# Fitting a minibinder to a greasy patch on YdfG

A lone phenylalanine stands out on this patch of YdfG, among leucines and isoleucines bordered by lysines and arginines. The target is an NADP-dependent 3-hydroxy acid dehydrogenase from Fusobacteriaceae, and the binder is a helical protein of 86 residues. All structures and binding effects here are computed, not measured, and may be mistaken.

Target: MKNALITGATSGIGASFARRLGKEKYNLYITGRRVEIIEKLACDLRKKYNIKVTVMLVDFTLPQEVDNFLKKIEMIPFDFLINNVGFGHKKKFFDDTYKKQNEMIEAHIISFCKITHLVSKNMIDNKRGNIINVSSLAGFSPTSFNHLYSATKSFIITFTESLHLELSSFGIRVQVLCPGFTRSDFHNSLDIKEKTFKNRGLIRWMDPDKVTTLSLKSLNKKGGLYIPGLSNKIIYIIVKILPKRLYYFLAKKIKI

Starting binder: SSKEDLVDFLLSDDLFEKFKEAIKNDADAEEFKKLFYEFKKELRKYVKDNDSGINDKEIVVILAFILLAAGGIITEDDFKELVKRL

Predicted complex (target, then binder):
């Protein structure tokens, strides 16, 4: 019996991974905060793929909820882990309370590390497993008003690349997925307008199903860093080769 | 200056327009690779012919600026300023 854990399953990428792994007949453990959205997803997945779907309501910014969640899953052997909990908060450094900023650290770093540590122990013992940690192009490209989002996404990148190097000898496939802008079916329920998802030069919005299809194809070939979409790969290369002083000049001028 | 002349050369080049079209039309990696190498070759020839003092690393950075400009990320004035700061 194959089990998969998907955190942040109500987002476009998370929901897309749930559909992909459901099609592969994984029994799913999905997390989210919004009961109506996640229960509808679970119902659709059970009906479409004839699989078990366990819904777990967890706020990953709250340490006690995370500890309770870890106790509930500690005896479950997962064959696939998708870490996709993440949120953005684009604000000037001093315009936001530290409590709000700390919530991003709790979710993106602390909860992420605890879940990965717990789940990977069984994968190491069984010498098999798959881990996809969802980061962002923002992890390579710090901009104004995005200090913690970029920093925490950079943490996920470095952490996951180190795990890839360490765990590959155990037959465990590990990927850090670094998408650019991605459309979310989830945002349609919030009346987000079509123009929000329009392409602009090298800034290309991707369908989450294409992102997750490419992610899984890449994981089957090789683990490590994966950037879906040619325009995103181009942006990554440019950011990588720019001298820092020129990057800082550029980053002050562009709005993303 | 020689850097301003270089930028004017690059912005007037047919390959700059080809980059803009390739991005607009979602060209594949092979088409981008071909355009990139053609522009790199042309830029190297210009740099040698004008004794500009621009090295191979700087050529690659200038090609990155061209992609940003053709991709609408920076303006042509931004491109001029970035080359001056190089």
């Amino acid at each position: 019996m194959k089990n998969a854990l998907i955190t942040g399953a109500t987002s476009g990428i998370g929901a897309s991974f749930a559909r992909r792994l459901g099609k592969e007949k994984y029994n799913l453990y999905i997390t989210g905060r919004r009961v109506e959205i996640i229960e509808k997803l679970a119902c659709d997945l059970r009906k479409k793929y004839n699989i078990k779907v366990t819904v777990m309501l967890v706020d990953f910014t709250l340490p006690q909820e995370v500890d309770n969640f870890l106790k509930k899953i500690e005896m479950i052997p997962f064959d696939f882990l998708i870490n996709n909990v993440g949120f953005g908060h684009k604000k000037k450094f001093f315009d936001d309370t530290y409590k709000k900023q700390n919530e991003m650290i709790e979710a993106h770093i602390i909860s992420f590390c605890k879940i990965t540590h717990l789940v990977s122990k069984n994968m190491i013992d069984n010498k098999r497993g798959n881990i996809i940690n969802v980061s962002s192009l923002a992890g390579f490209s710090p901009t104004s008003f995005n200090h913690l989002y970029s920093a925490t996404k950079s943490f996920i990148i470095t952490f996951t690349e180190s795990l890839h190097l360490e765990l590959s000898s155990f037959g465990i496939r590990v990927q850090v997925l670094c998408p650019g802008f991605t459309r979310s079916d989830f945002h349609n329920s919030l009346d987000i307008k079509e123009k929000t998802f329009k392409n602009r030069g090298l800034i290309r919005w991707m369908d989450p199903d294409k992102v997750t299809t490419l992610s899984l194809k890449s994981l089957n070939k090789k683990g490590g860093l994966y950037i879906p979409g040619l325009s995103n790969k181009i942006i990554y290369i440019i950011v990588k080769i720019l001298p820092k002083r020129l990057y800082y000049f550029l980053a002050k001028k562009i709005k993303i | 200056s020689s850097k301003e002349d270089l930028v004017d050369f690059l912005l007037s080049d047919d390959l700059f327009e080809k980059f803009k079209e390739a991005i607009k039309n979602d060209a594949d990696a092979e088409e981008f690779k071909k355009l990139f190498y053609e522009f790199k070759k042309e830029l190297r020839k210009y740099v040698k012919d004008n004794d500009s003092g621009i090295n191979d690393k700087e050529i690659v950075v200038i090609l990155a600026f061209i992609l940003l400009a053709a991709g609408g990320i920076i303006t042509e004035d931004d491109f001029k300023e970035l080359v001056k700061r190089l």

Each design is compared with the current lead, initially this starting binder. Swaps always refer to binder residues.

## F32Y/F65E/I73V/L82V

What is the predicted verdict on F32Y/F65E/I73V/L82V? Detrimental. In the starting binder, all four positions cover hydrophobic target residues: F32 meets L230 and I234, F65 meets L242 and L246, I73 meets L202 and I254, and L82 meets F249. The variant has no reliable pose. Burying a charge at 65 is a plausible problem, but no swap can be singled out.

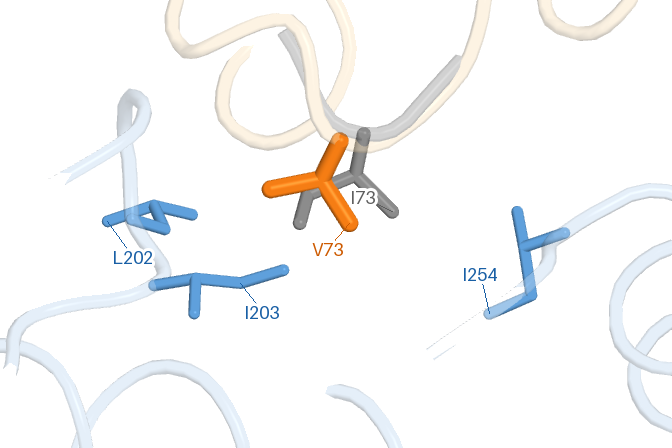
I73V laid onto the earlier pose near target L202, I203 and I254, with the old side chain gray, the new one orange and target residues blue. These views use one predicted model apiece and draw its polar contacts as dashes; the text counts only contacts that most of the models share.

## V61L

Is V61L expected to help or harm the complex? Help. On helix 4, valine touches only the target's P243, while leucine also reaches I241 and L242. The extra carbon probably buries more greasy surface. This becomes the current lead.

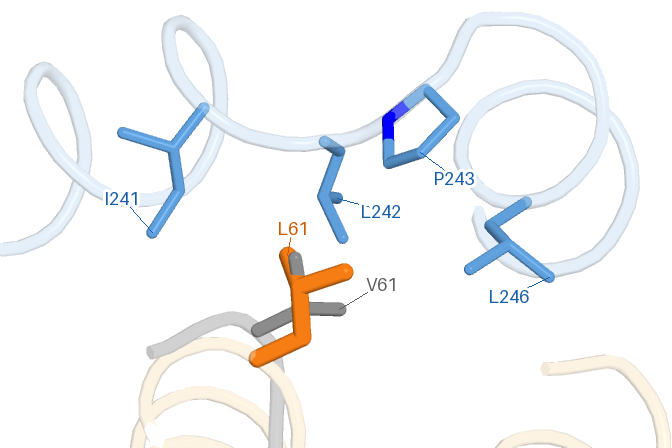
V61L beside target I241, L242, P243 and L246.

## G71N

Would G71N outcompete the current lead? No, it is predicted to lose badly. G71, at the end of helix 4, makes a backbone-to-backbone hydrogen bond with the target's L202. With asparagine, no dependable pose emerges. Such a close approach may leave no room for a side chain.

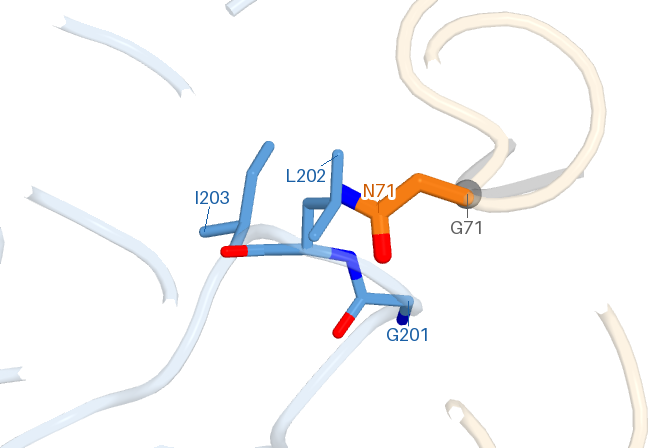
G71N laid onto the earlier pose near target G201, L202 and I203.

## L82V

What should L82V do to binding? Probably weaken it. On helix 5, leucine lies against the target's L246 and F249. Valine keeps F249 but trades L246 for L250, and binder L61 loses target I241. The shorter, branched side chain may fit less snugly, and it is also less suited to a helix.

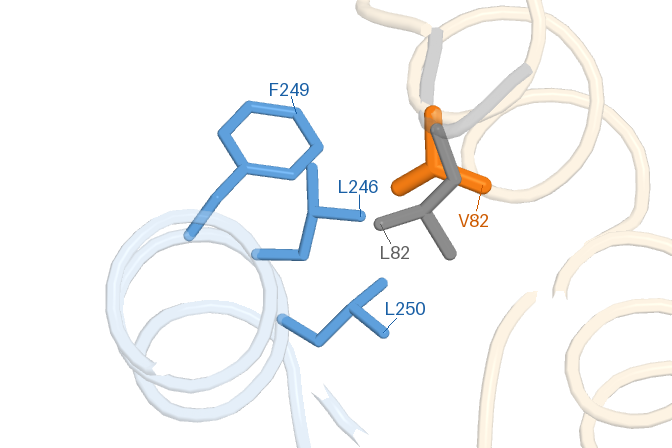
L82V among target L246, F249 and L250.

## D26Y/L82E

How does D26Y/L82E fare in prediction? Very poorly. Tyrosine cannot make the salt bridge from loop residue D26 to the target's R204, and glutamate puts a charge where L82 met L246 and F249. Either could hurt, and the variant cannot be placed with confidence.

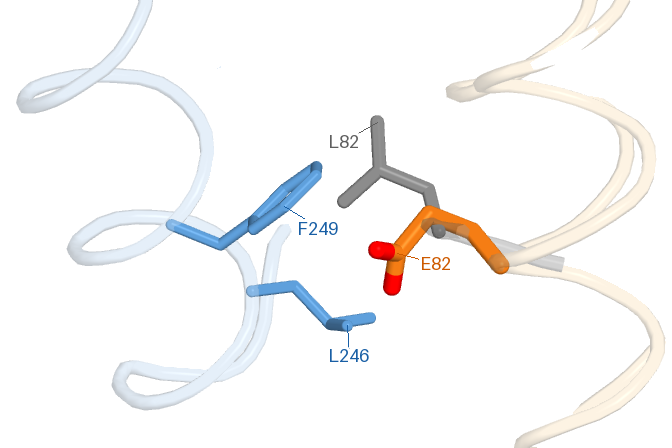
L82E with target L246 and F249.

## R85M

Is R85M likely to be harmful or helpful? Neither; it looks roughly neutral. Both residues at this helix 5 position rest against the target's L246 and F249 and hydrogen-bond to R245 through the backbone. Methionine presumably stands in for arginine's greasy stem. The lead keeps R85.

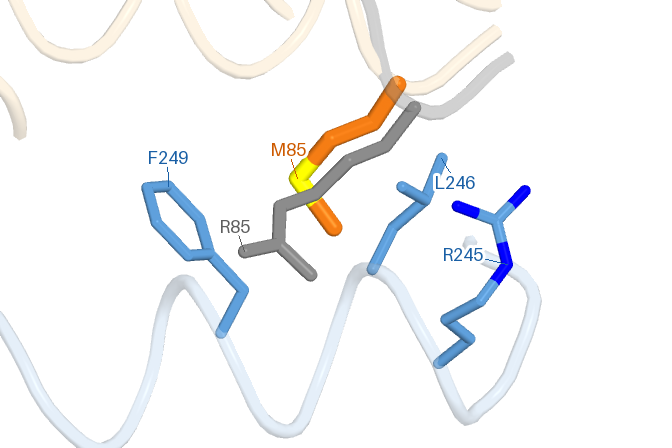
R85M beside target R245, L246 and F249.

## A27G/A29F/K57R

Would A27G/A29F/K57R beat the current lead? Yes, by a wide predicted margin. On helix 3, alanine 29 touched the target's L230, whereas phenylalanine reaches K233 and I237. Position 27 only grazes L230, and 57 makes no lasting contact, before or after.

Nearby, binder I23 and K24 gain backbone hydrogen bonds to target R204, while D26 loses its salt bridge there. The ring is a tempting explanation, though the swaps arrive together. All three carry forward.

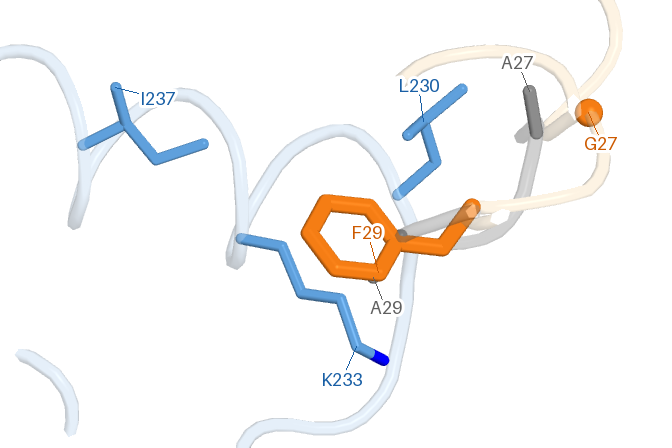
A29F and A27G near target L230, K233 and I237, with the old binder laid onto the new pose.

## D26E/R85M

What would you expect D26E/R85M to do to binding? Probably weaken it. In this lead, D26 pairs with the target's K210. The longer glutamate pairs with R204 instead and adds hydrogen bonds to S231, while binder I23 loses its backbone bond to R204. M85 engages R245, L246 and F249, where arginine had no stable contact. With so much gained, the contacts do not readily explain the loss.

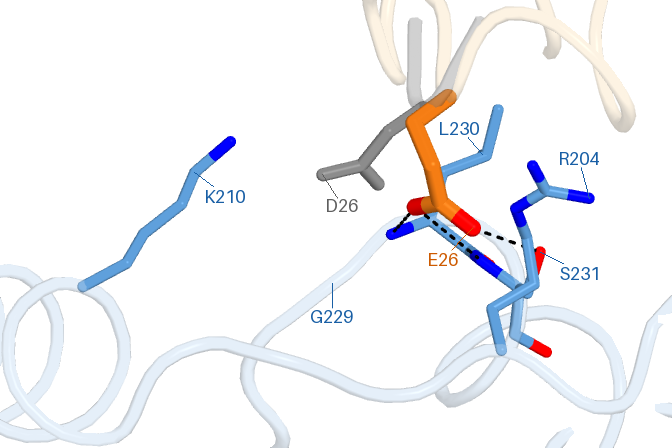
D26E with target R204, K210, L230 and S231.

## F29R

What is the computed verdict on F29R? Strongly detrimental. Phenylalanine lies across the target's K233 and I237, but arginine leaves both and merely brushes L230. Binder I23 also loses its hold on I234 and R204. A positive charge probably suits neither the hydrophobic surface nor the neighboring lysine.

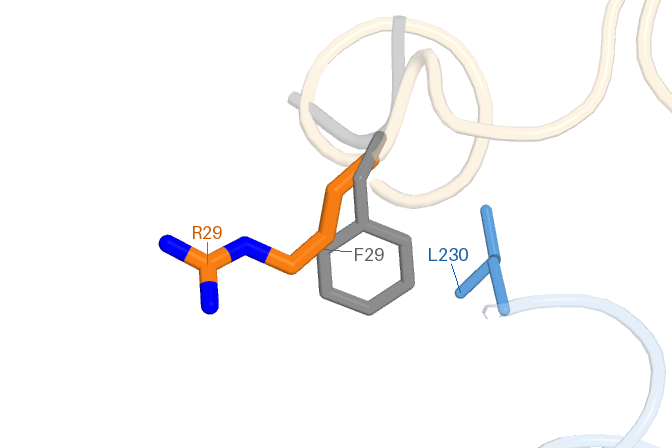
F29R near target L230, with the old binder laid onto the new pose.

## L86V

Does L86V help or harm the modelled complex? Neither, really. In this lead the binder's last residue has no persistent target contact, and valine makes none either, so there is presumably little to lose. L86 stays.

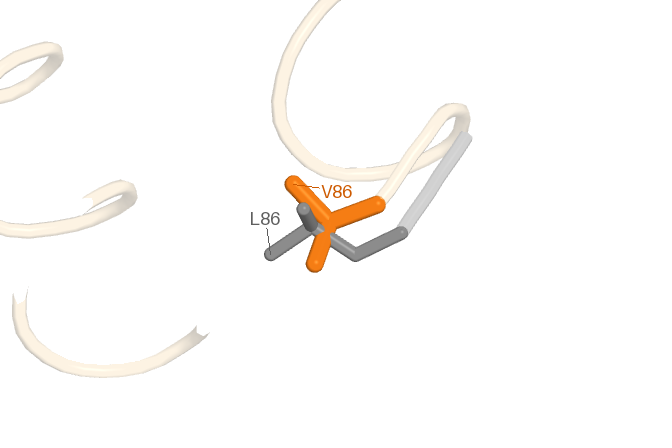
L86V, with no target residue close enough to draw.

## L61A/F65Y

Could L61A/F65Y outcompete the current lead? No, it would plausibly lose. Alanine gives up leucine's contact with the target's P243. Tyrosine only skims L242 and L246, where phenylalanine sat firmly against L246. Lost bulk and a hydroxyl in greasy surroundings could each loosen helix 4.

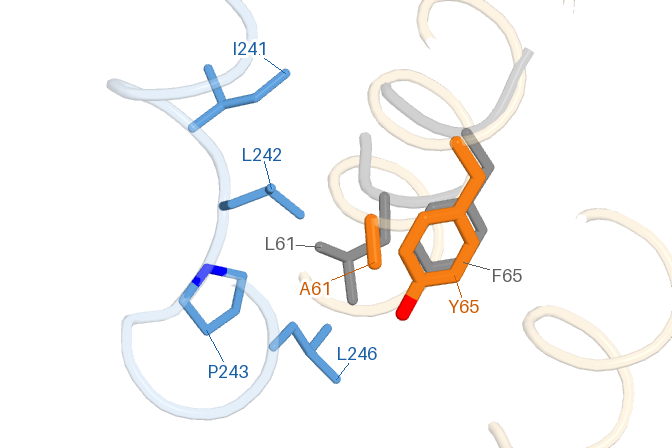
F65Y and L61A facing target I241, L242, P243 and L246.

## F29Y/L61V

What should F29Y/L61V do to binding strength? Probably increase it. Tyrosine keeps the target's K233 and exchanges I237 for L230, a border where a ring with a polar tip may be comfortable. Valine still covers P243, and binder A64 and F65 now reach L242.

Leucine's earlier reach to I241 had already gone in this lead, so returning to valine may cost little. The credit cannot be divided, and both swaps carry forward.

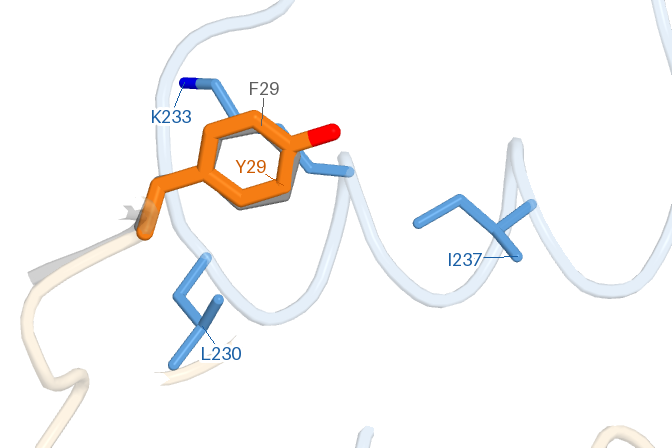
F29Y beside target L230, K233 and I237.

## A22L/K24E/D26E/R85M

What is the predicted verdict on A22L/K24E/D26E/R85M? Beneficial. On helix 2, leucine settles against the target's L230, which alanine hardly reached. E24 keeps the backbone bond to R204 and adds a salt bridge. E26 also pairs with R204, giving up K210 and a bond to L230's backbone. M85 adds L246 to arginine's contacts.

D26E/R85M lost on an earlier lead, so the gain may come from the other two swaps or from the changed surroundings. All four are kept.

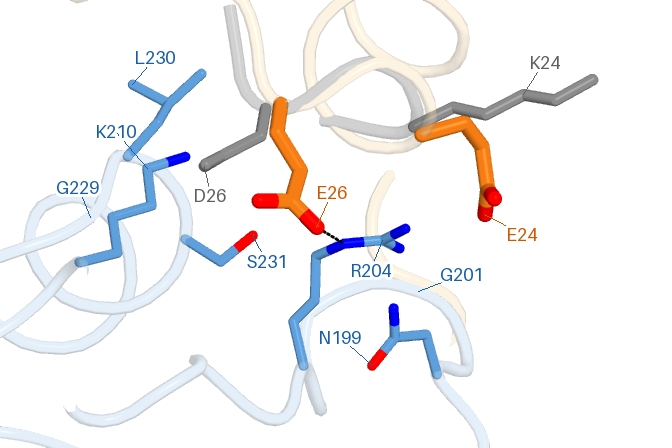
D26E and K24E with target R204, K210, L230 and S231.

## F32L/F36W/L67I/E81I

Is F32L/F36W/L67I/E81I predicted to be harmful or helpful? Very harmful. L32 loses the target's I237, I67 loses I234, and I81 keeps F249 but forfeits the salt bridge to K253. W36, like phenylalanine, scarcely meets I241. Binder L22, I23 and Y29 shed contacts too, suggesting a poorer fit around helix 3, though no single swap can be blamed.

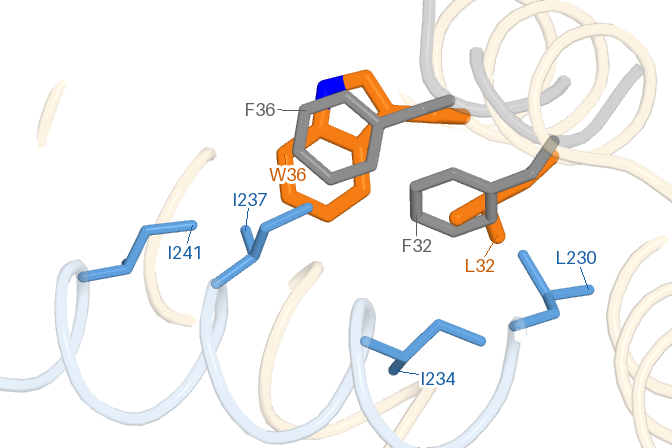
F32L and F36W near target L230, I234, I237 and I241.

## D14E/V61T/F65L

Would D14E/V61T/F65L displace the current lead? No, it is expected to lose. Position 14 makes no regular target contact either way. Threonine still meets the target's P243 but brings a hydroxyl to a nonpolar spot, and L65 keeps L242 while losing L246. Either helix 4 swap could be responsible.

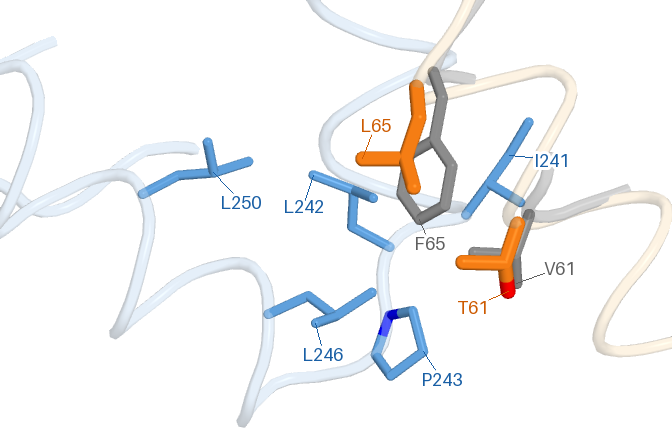
V61T and F65L facing target I241, L242, P243, L246 and L250.

## V61T/G72Q

What would you expect of V61T/G72Q? Probably much weaker binding. T61 moves from the target's P243 to I241. Q72 gains contact and a backbone hydrogen bond with R200, where glycine had no stable partner, but binder E81 loses F249 and M85 loses R245 and L246. Replacing the loop glycine may shift helix 5, although that swap is never tested alone.

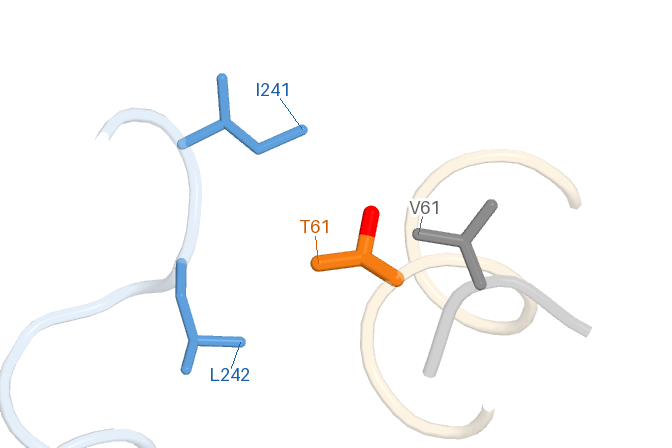
V61T near target I241 and L242, with the old binder laid onto the new pose.

## What this target wants

The best design is the lead formed by A22L/K24E/D26E/R85M. It differs from the start by A22L/K24E/D26E/A27G/A29Y/K57R/R85M and is predicted to bind far better, with a confidently modelled interface.

Final binder: SSKEDLVDFLLSDDLFEKFKELIENEGDYEEFKKLFYEFKKELRKYVKDNDSGINDREIVVILAFILLAAGGIITEDDFKELVKML

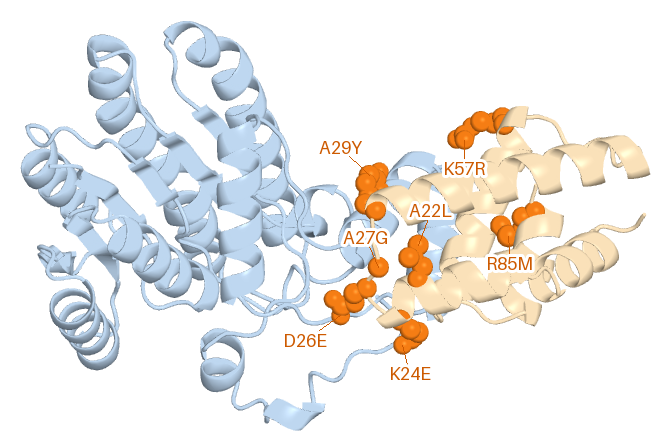
The final complex, with the target pale blue, the binder pale orange and side chains that differ from the start as orange spheres.

The predictions favor a hydrophobic center. Binder F32, A64, F65, L67 and L68 cover the target's surface from L230 to L250, with valine or leucine at 61 against P243 and leucine at 82 against F249. Position 29 does well with an aromatic ring beside K233, and L22 and I23 extend the greasy cover.

At the rim, the best model places acids opposite the target's bases: E24 and E26 at R204, and D78 and E81 at K253. Glycine at 71 appears to let the backbone bond to target L202, while 85 and 86 tolerate the single swaps tried.

The predictions argue against arginine at 29, asparagine at 71 and valine at 82. Less directly, since these swaps come in groups, they discourage shrinking the central side chains, making them polar or replacing G72.